# Side-chain replacements in a minibinder against BLOC-1 subunit 1

The target is biogenesis of lysosome-related organelles complex 1 (BLOC-1) subunit 1.

Target sequence: MLSRLLREHQAKQNERKELQEKRRREAITAATCLTEALVDHLNVGVAQAYMNQRKLDHEVKTLQVQAAQFAKQTGQWIGMVENFNQALKEIGDVENWARSIELDMRTIATALEYVYKGQLQSASS

Starting minibinder sequence: SESMMAQMFKALALRTVELVDEEGWSQRQREMAFGLFVDLAGQMSDDPEERRDMIRFARERLL

Predicted starting complex, target first:
Amino acid sequence: MLSRLLREHQAKQNERKELQEKRRREAITAATCLTEALVDHLNVGVAQAYMNQRKLDHEVKTLQVQAAQFAKQTGQWIGMVENFNQALKEIGDVENWARSIELDMRTIATALEYVYKGQLQSASS
Amino acid sequence: SESMMAQMFKALALRTVELVDEEGWSQRQREMAFGLFVDLAGQMSDDPEERRDMIRFARERLL
């Protein structure tokens, strides 16, 4: 009886681990696909920018201001996630997954940063 | 056409639910976590309809 119950617990734990890993992989895959599309869009913009070097000085200064505003917004988003994770630690002892969530949110924020940089460059041309 | 803040919120909600399920949190702990998502939605969006959708998303998956 104990040996059977232990195997049933291990099987259920393995099934939960596999499902959670699938959901994690799906989220990472979605973020990766978005990142790849954003990088491709940015590369097209960068190639076009090489042909227009004299206009770039003004656009670079404008992008620097917009990038600073975006960096501030991104820092606020990351700060909100950090505060949320701290509150979750108070509800339960989940430090390992709180660290994992923070990494995932930083990856998504980085991907969205590429989108906004691409959109800002497109709007400037 | 979903805002960046809503996308980040929903990604966080999906990851949190996954780990809350793995850790076997009680219904009480899930309710406390949902309260944190309600507070977070208010910090991330000024649009009442967007906040409502974000909160519904979290409720349906967490509770």

All structures and effects on binding described here are predicted by computation, and none comes from experiment.

## M32I/Q43L

The first candidate combines M32I and Q43L in the binder's second helix, and it scores below its parent, the starting design. A flexible methionine becomes a branched isoleucine, and a polar glutamine becomes a nonpolar leucine. Neither design can be placed reliably on the target, so contacts cannot explain the difference. Both replacements are dropped.

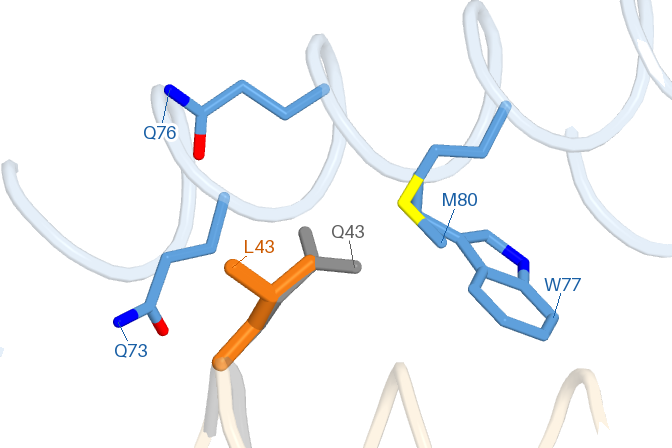
Q43L near target Q73, Q76, W77 and M80, with the old binder overlaid on the new pose; the old side chain is gray, the new one orange and target residues blue. In every panel, a dashed line is a polar contact in that particular model; the discussion ignores those that don't recur across predictions.

## Q29V

Q29V, also in the second helix, is predicted to destabilize the complex. Valine lacks glutamine's hydrogen-bonding amide and is less suited to a helix. Either property could matter, but the binding mode is uncertain before and after, and the parent is kept.

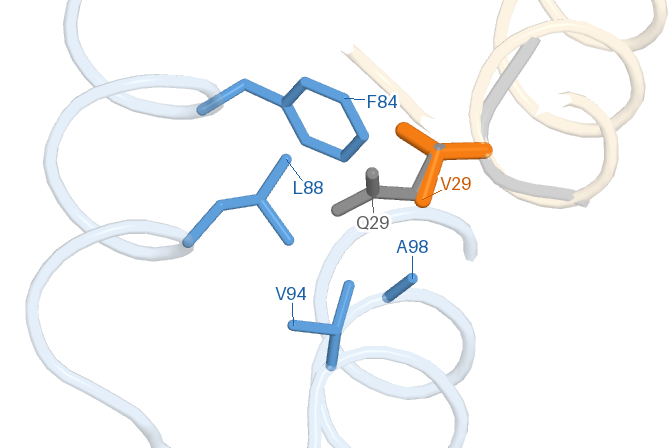
Q29V with target F84, L88, V94 and A98, the old binder superimposed on the new pose.

## L12Y

With L12Y in the first helix, the candidate scores about level with the parent. Exchanging leucine for a larger, hydroxyl-bearing ring leaves the binder's placement unresolved, so no contacts can be assigned to either residue. Leucine stays.

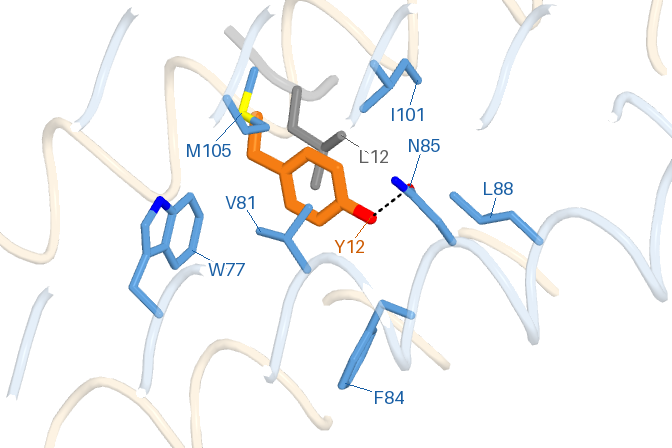
L12Y among target residues including V81, F84, L88 and M105.

## F37L

F37L, in the second helix, is predicted to stabilize the complex. The binder now adopts a well-defined position, with its L37 resting against target F84. The smaller, more adaptable leucine may fit beside that ring more easily than phenylalanine does, although the earlier geometry is too uncertain for a direct comparison. This candidate becomes the parent.

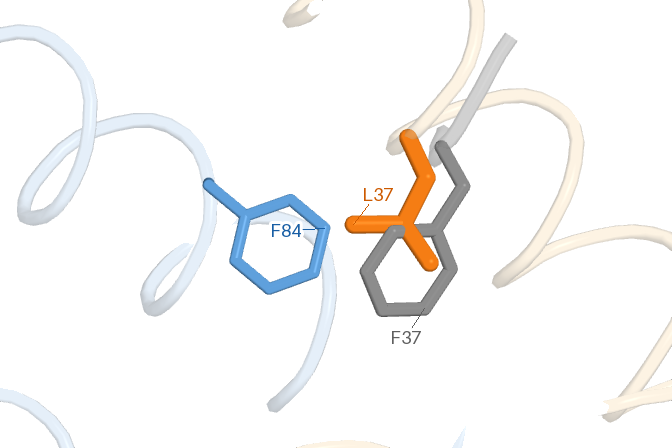
F37L beside target F84.

## M32R

The second-helix replacement M32R leaves predicted stability essentially unchanged. Methionine and arginine both lie against target I91, which suggests that arginine's aliphatic stem can supply the same nonpolar contact despite its charged tip. The parent retains methionine.

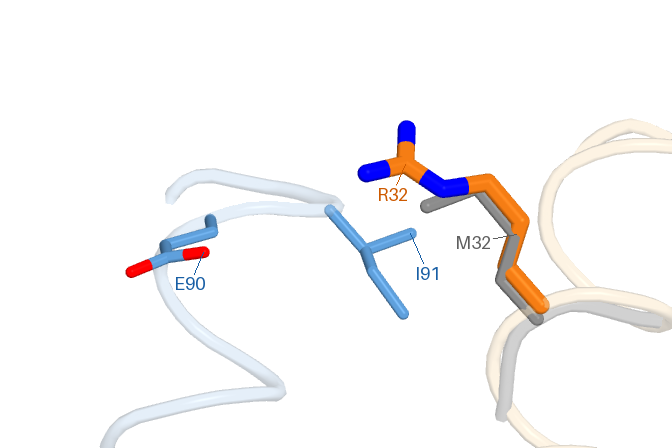
M32R with target E90 and I91.

## R15S

A candidate carrying R15S in the first helix is expected to bind about as well as the parent. Binder R15 forms a hydrogen bond to target S100 and a salt bridge with target D104, whereas serine has no persistent partner. Binder M8 also loses target A109, and binder E23 loses target V94. These interactions apparently add little net stability in this parent, which is retained.

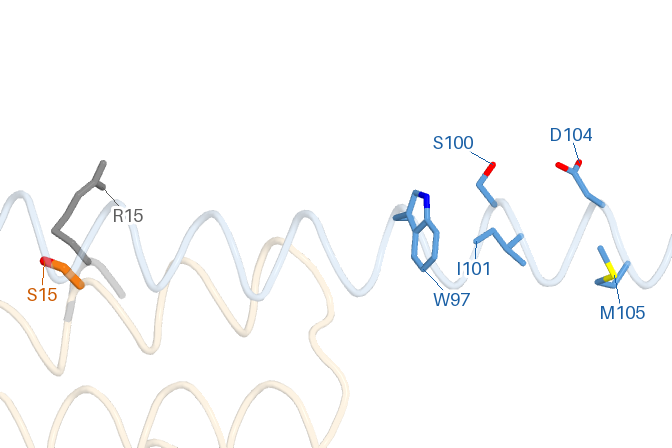
R15S near target W97, S100, I101, D104 and M105.

## Q43E

Q43E, in the second helix, scores neither above nor below the parent to any clear degree. Glutamine sits against target M80, while glutamate only grazes it, and binder M8 loses its contact with target A109. A carboxylate has little to offer a methionine side chain, though the reduced contact seems tolerable. The replacement is not adopted.

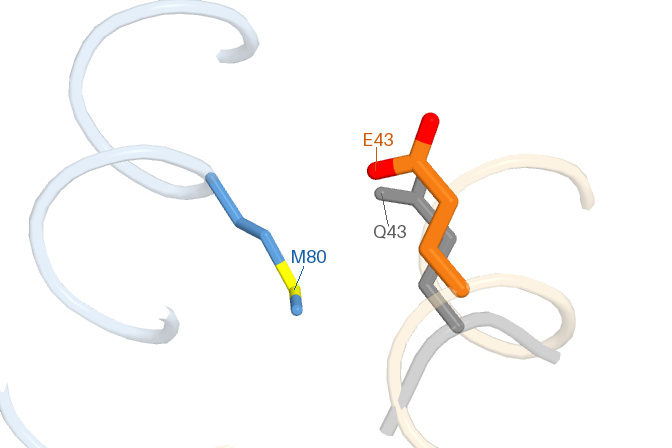
Q43E beside target M80.

## M4F/R15N

Together, the first-helix replacements M4F/R15N make little difference to predicted stability. Binder position 4 trades contacts with target L112 and Y116 for one with target F70. Binder N15 only brushes target D104 and M105, without arginine's hydrogen bond or salt bridge, and binder M8 parts from target A109. The two effects could each be small or could cancel, and the parent stands.

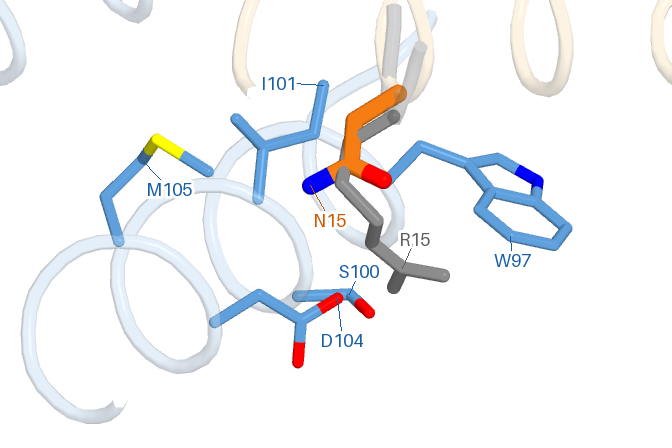
R15N with target W97, S100, I101, D104 and M105.

## E22F/Q29F

E22F/Q29F puts a phenylalanine in each of the first two helices and is predicted to destabilize the complex greatly. In the parent, binder E22 lightly contacts target W97, while binder Q29 lies against target I91 and hydrogen-bonds to its backbone. The candidate has no dependable placement and is discarded. A phenylalanine side chain cannot make that hydrogen bond, which is one plausible cause, but added bulk at either position could contribute.

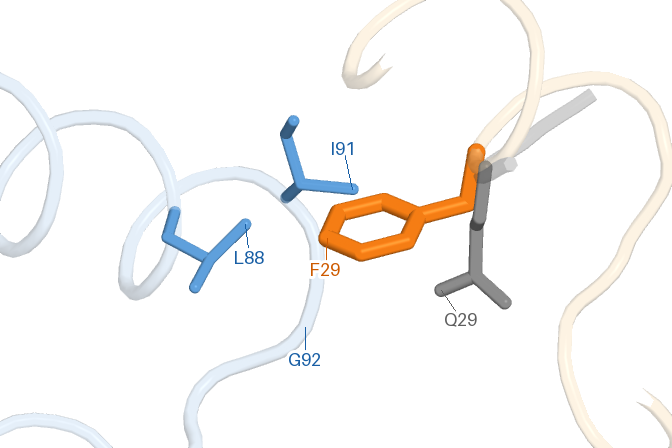
Q29F near target L88, I91 and G92, with the variant overlaid on the earlier design's pose.

## A11F

The first-helix candidate A11F scores on a par with the parent. Alanine makes marginal contact with target M105 and I108, and phenylalanine merely skims target D104, while binder M8 loses target A109. The ring appears to find no nonpolar pocket to fill, and alanine is kept.

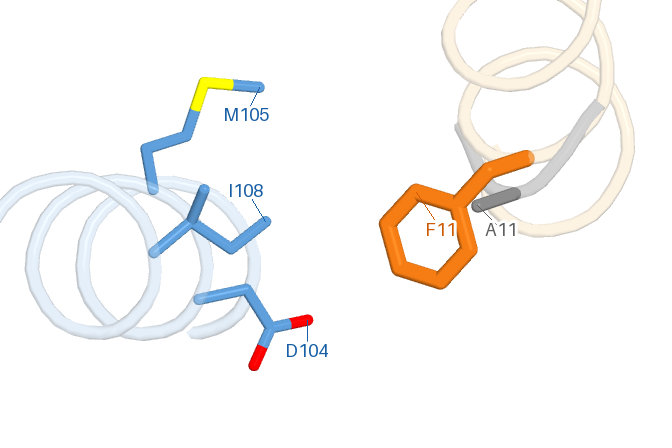
A11F with target D104, M105 and I108.

## W25N

W25N, in the loop between the first two helices, is expected to give a weaker binder. The parent's tryptophan covers target L88, I91 and G92, but with asparagine the binding mode becomes uncertain. A small polar amide probably cannot substitute for a broad indole ring on this nonpolar patch. Tryptophan remains in place.

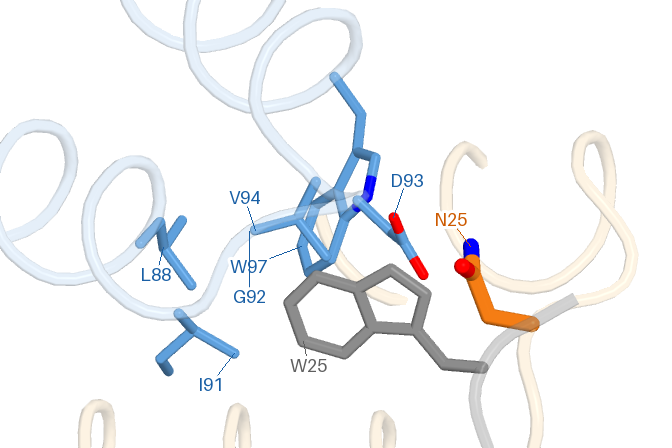
W25N near target residues including L88, I91, G92 and V94.

## M8F

With M8F in the first helix, the candidate scores above the parent. Methionine contacts target W77, A109 and L112; phenylalanine keeps these and also reaches target I78, V81 and M105. Elsewhere, binder M4 gains target V115 and binder L12 gains target V81. The ring seems to fill the hydrophobic space between the target's helices more completely. M8F joins F37L in the new parent.

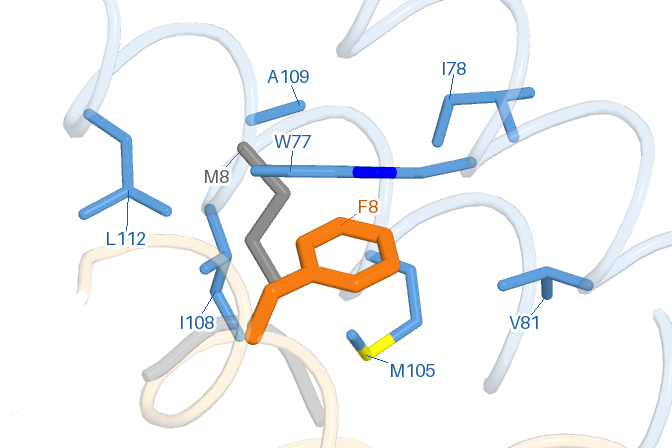
M8F among target residues including W77, I78, V81, M105, A109 and L112.

## L19Y

L19Y, in the first helix, is expected to produce a much weaker binder. Tyrosine meets target V94 and W97 just as leucine does, but losses appear further along the helix. Binder F8 loses target L112, binder A11 loses target M105, and binder R15 no longer hydrogen-bonds to target S100. The bulkier residue may shift the helix out of its seat, and it is not carried forward.

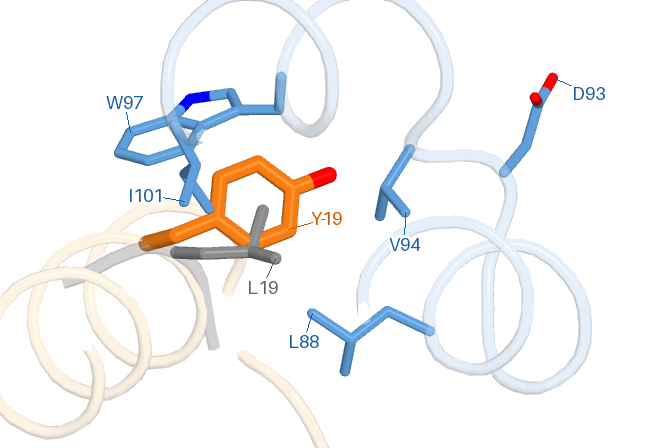
L19Y with target L88, D93, V94, W97 and I101.

## F8M/W25F

The pair F8M/W25F, spanning the first helix and the loop, scores far below the parent. Binder F8 had occupied the site around target W77 and M105, and binder W25 had covered target L88, I91, G92 and V94. The candidate cannot be positioned with confidence and is set aside.

F8M undoes an earlier gain, yet the previous parent had M8 and a well-defined placement. Since it differs from this candidate only by W25F, phenylalanine appears to be an inadequate substitute for the loop tryptophan, at least alongside binder M8.

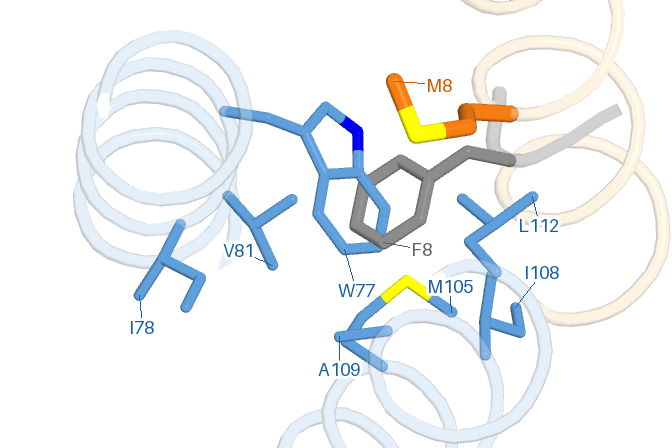
F8M among target residues including W77, V81, M105 and L112.

## L19F

Predictions indicate that L19F, in the first helix, destabilizes the complex. Contacts with target V94 and W97 persist at this position, but binder A11, E22 and W25 lose target M105, W97 and V94, respectively. As with tyrosine, an aromatic ring seems to keep its own partners at the expense of other contacts, so the hydroxyl is unlikely to be the whole problem. The parent keeps leucine.

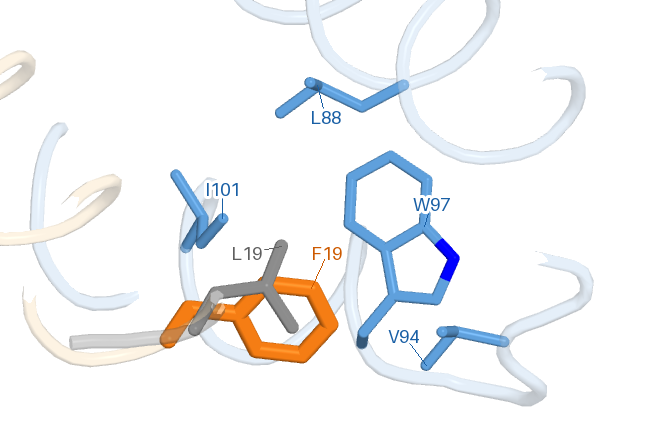
L19F with target L88, V94, W97 and I101.

## R15K/M32R

R15K/M32R alters both the first and second helices and is predicted to stabilize the complex greatly. Binder K15 gives up arginine's hydrogen bond to target S100, but keeps the salt bridge with target D104 and now fits closely against that residue. Binder R32 contacts target I91, as methionine did.

M32R alone was neutral earlier, which hints that lysine's fit matters. That comparison predates M8F, however, and R15K is not tested alone, so the gain belongs to the pair. Both replacements pass into the new parent.

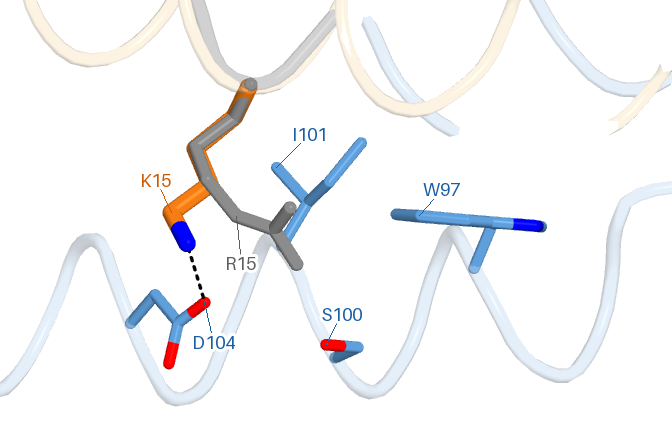
R15K near target W97, S100, I101 and D104.

## K15H

The first-helix candidate K15H scores far below the parent. Histidine, shorter and mostly uncharged at neutral pH, loses both the close fit and the salt bridge with target D104 and finds no lasting substitute. Binder E22 and E23 also separate from target W97, breaking the hydrogen bond made by E23. Because serine could replace arginine at little cost in an earlier parent, the penalty may reflect lysine's particular fit and these wider losses more than charge alone. Lysine is retained.

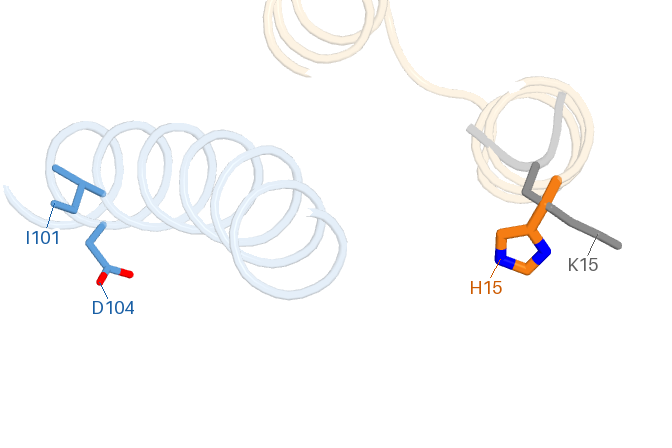
K15H beside target I101 and D104.

## M4L

With M4L near the start of the first helix, expected binding is about the same. Methionine reaches target F70, L112, V115 and Y116, while leucine keeps only F70 and Y116. This end of the interface appears to tolerate a shorter hydrophobic residue, but the parent is unchanged.

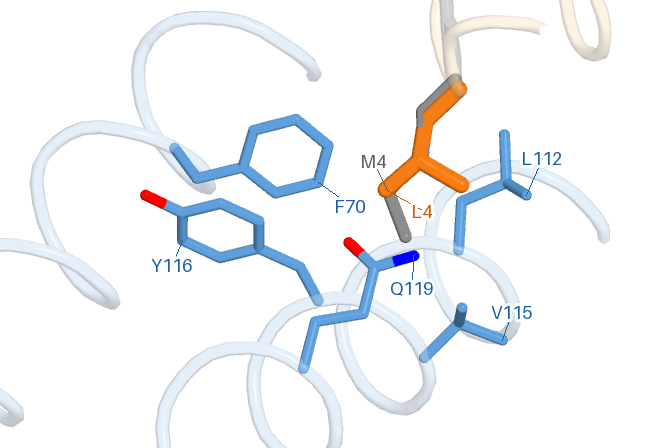
M4L with target F70, L112, V115, Y116 and Q119.

## L19E

A candidate with L19E in the first helix is expected to be a far weaker binder. Leucine contacts target V94 and W97, whereas glutamate contacts target W97 and I101. Binder W25 gains target W97, but binder E18 and E22 lose their contacts with it, and binder E23 loses its hydrogen bond to it. A charge in this nonpolar site, close to other binder glutamates, is probably costly and may rearrange its surroundings. The replacement is rejected.

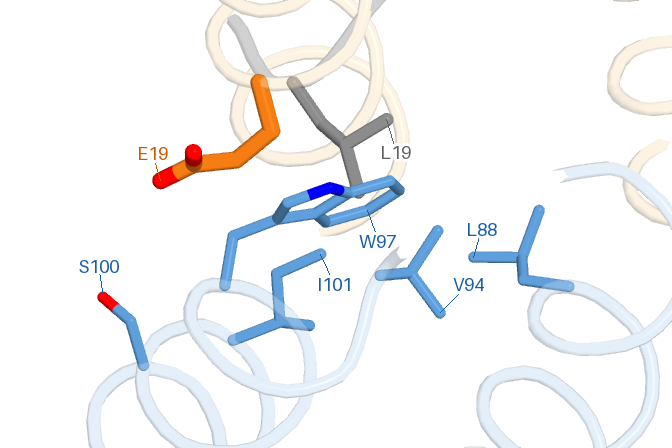
L19E near target L88, V94, W97, S100 and I101.

## The final design and the target's preferences

The best design overall is M8F/R15K/M32R/F37L, which scores far above the starting design and has a confidently predicted interface.

Final sequence: SESMMAQFFKALALKTVELVDEEGWSQRQRERAFGLLVDLAGQMSDDPEERRDMIRFARERLL

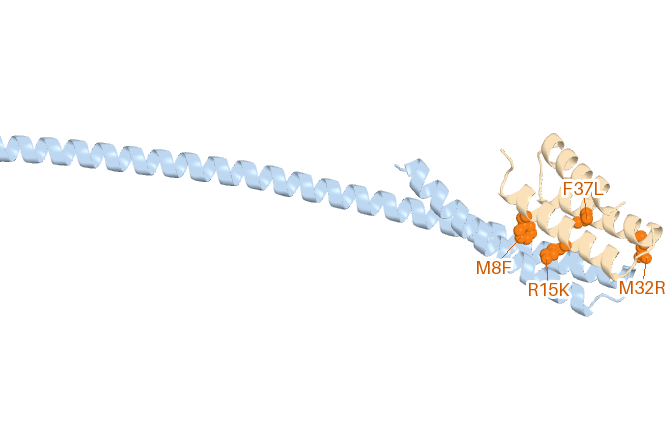
The whole final complex, with the target pale blue, the binder pale orange and the side chains changed by M8F/R15K/M32R/F37L as orange spheres.

The predictions favor a largely hydrophobic binding face with side chains sized to each site. Binder position 8 benefits from phenylalanine, which reaches target W77, I78, V81, M105, A109 and L112. Position 37 instead favors leucine over phenylalanine beside target F84. Position 19 also favors leucine, against target V94 and W97, and loop position 25 favors tryptophan over the patch formed by target L88, I91, G92 and V94.

Among polar residues, the favored combination is binder K15, salt-bridged to target D104, with binder R32 against target I91. Binder Q29, which hydrogen-bonds to the backbone of target I91, also appears worth preserving. Binder positions 4, 11 and 43 are more permissive, accepting leucine, phenylalanine and glutamate, respectively, with no clear predicted gain or loss.

The changes to avoid in the binder, according to the predictions, are aromatic or acidic residues at 19, smaller substitutes for W25, histidine in place of K15, and probably nonpolar residues at 29. Added bulk is favored where it extends contact across a nonpolar site while leaving the rest of the interface intact.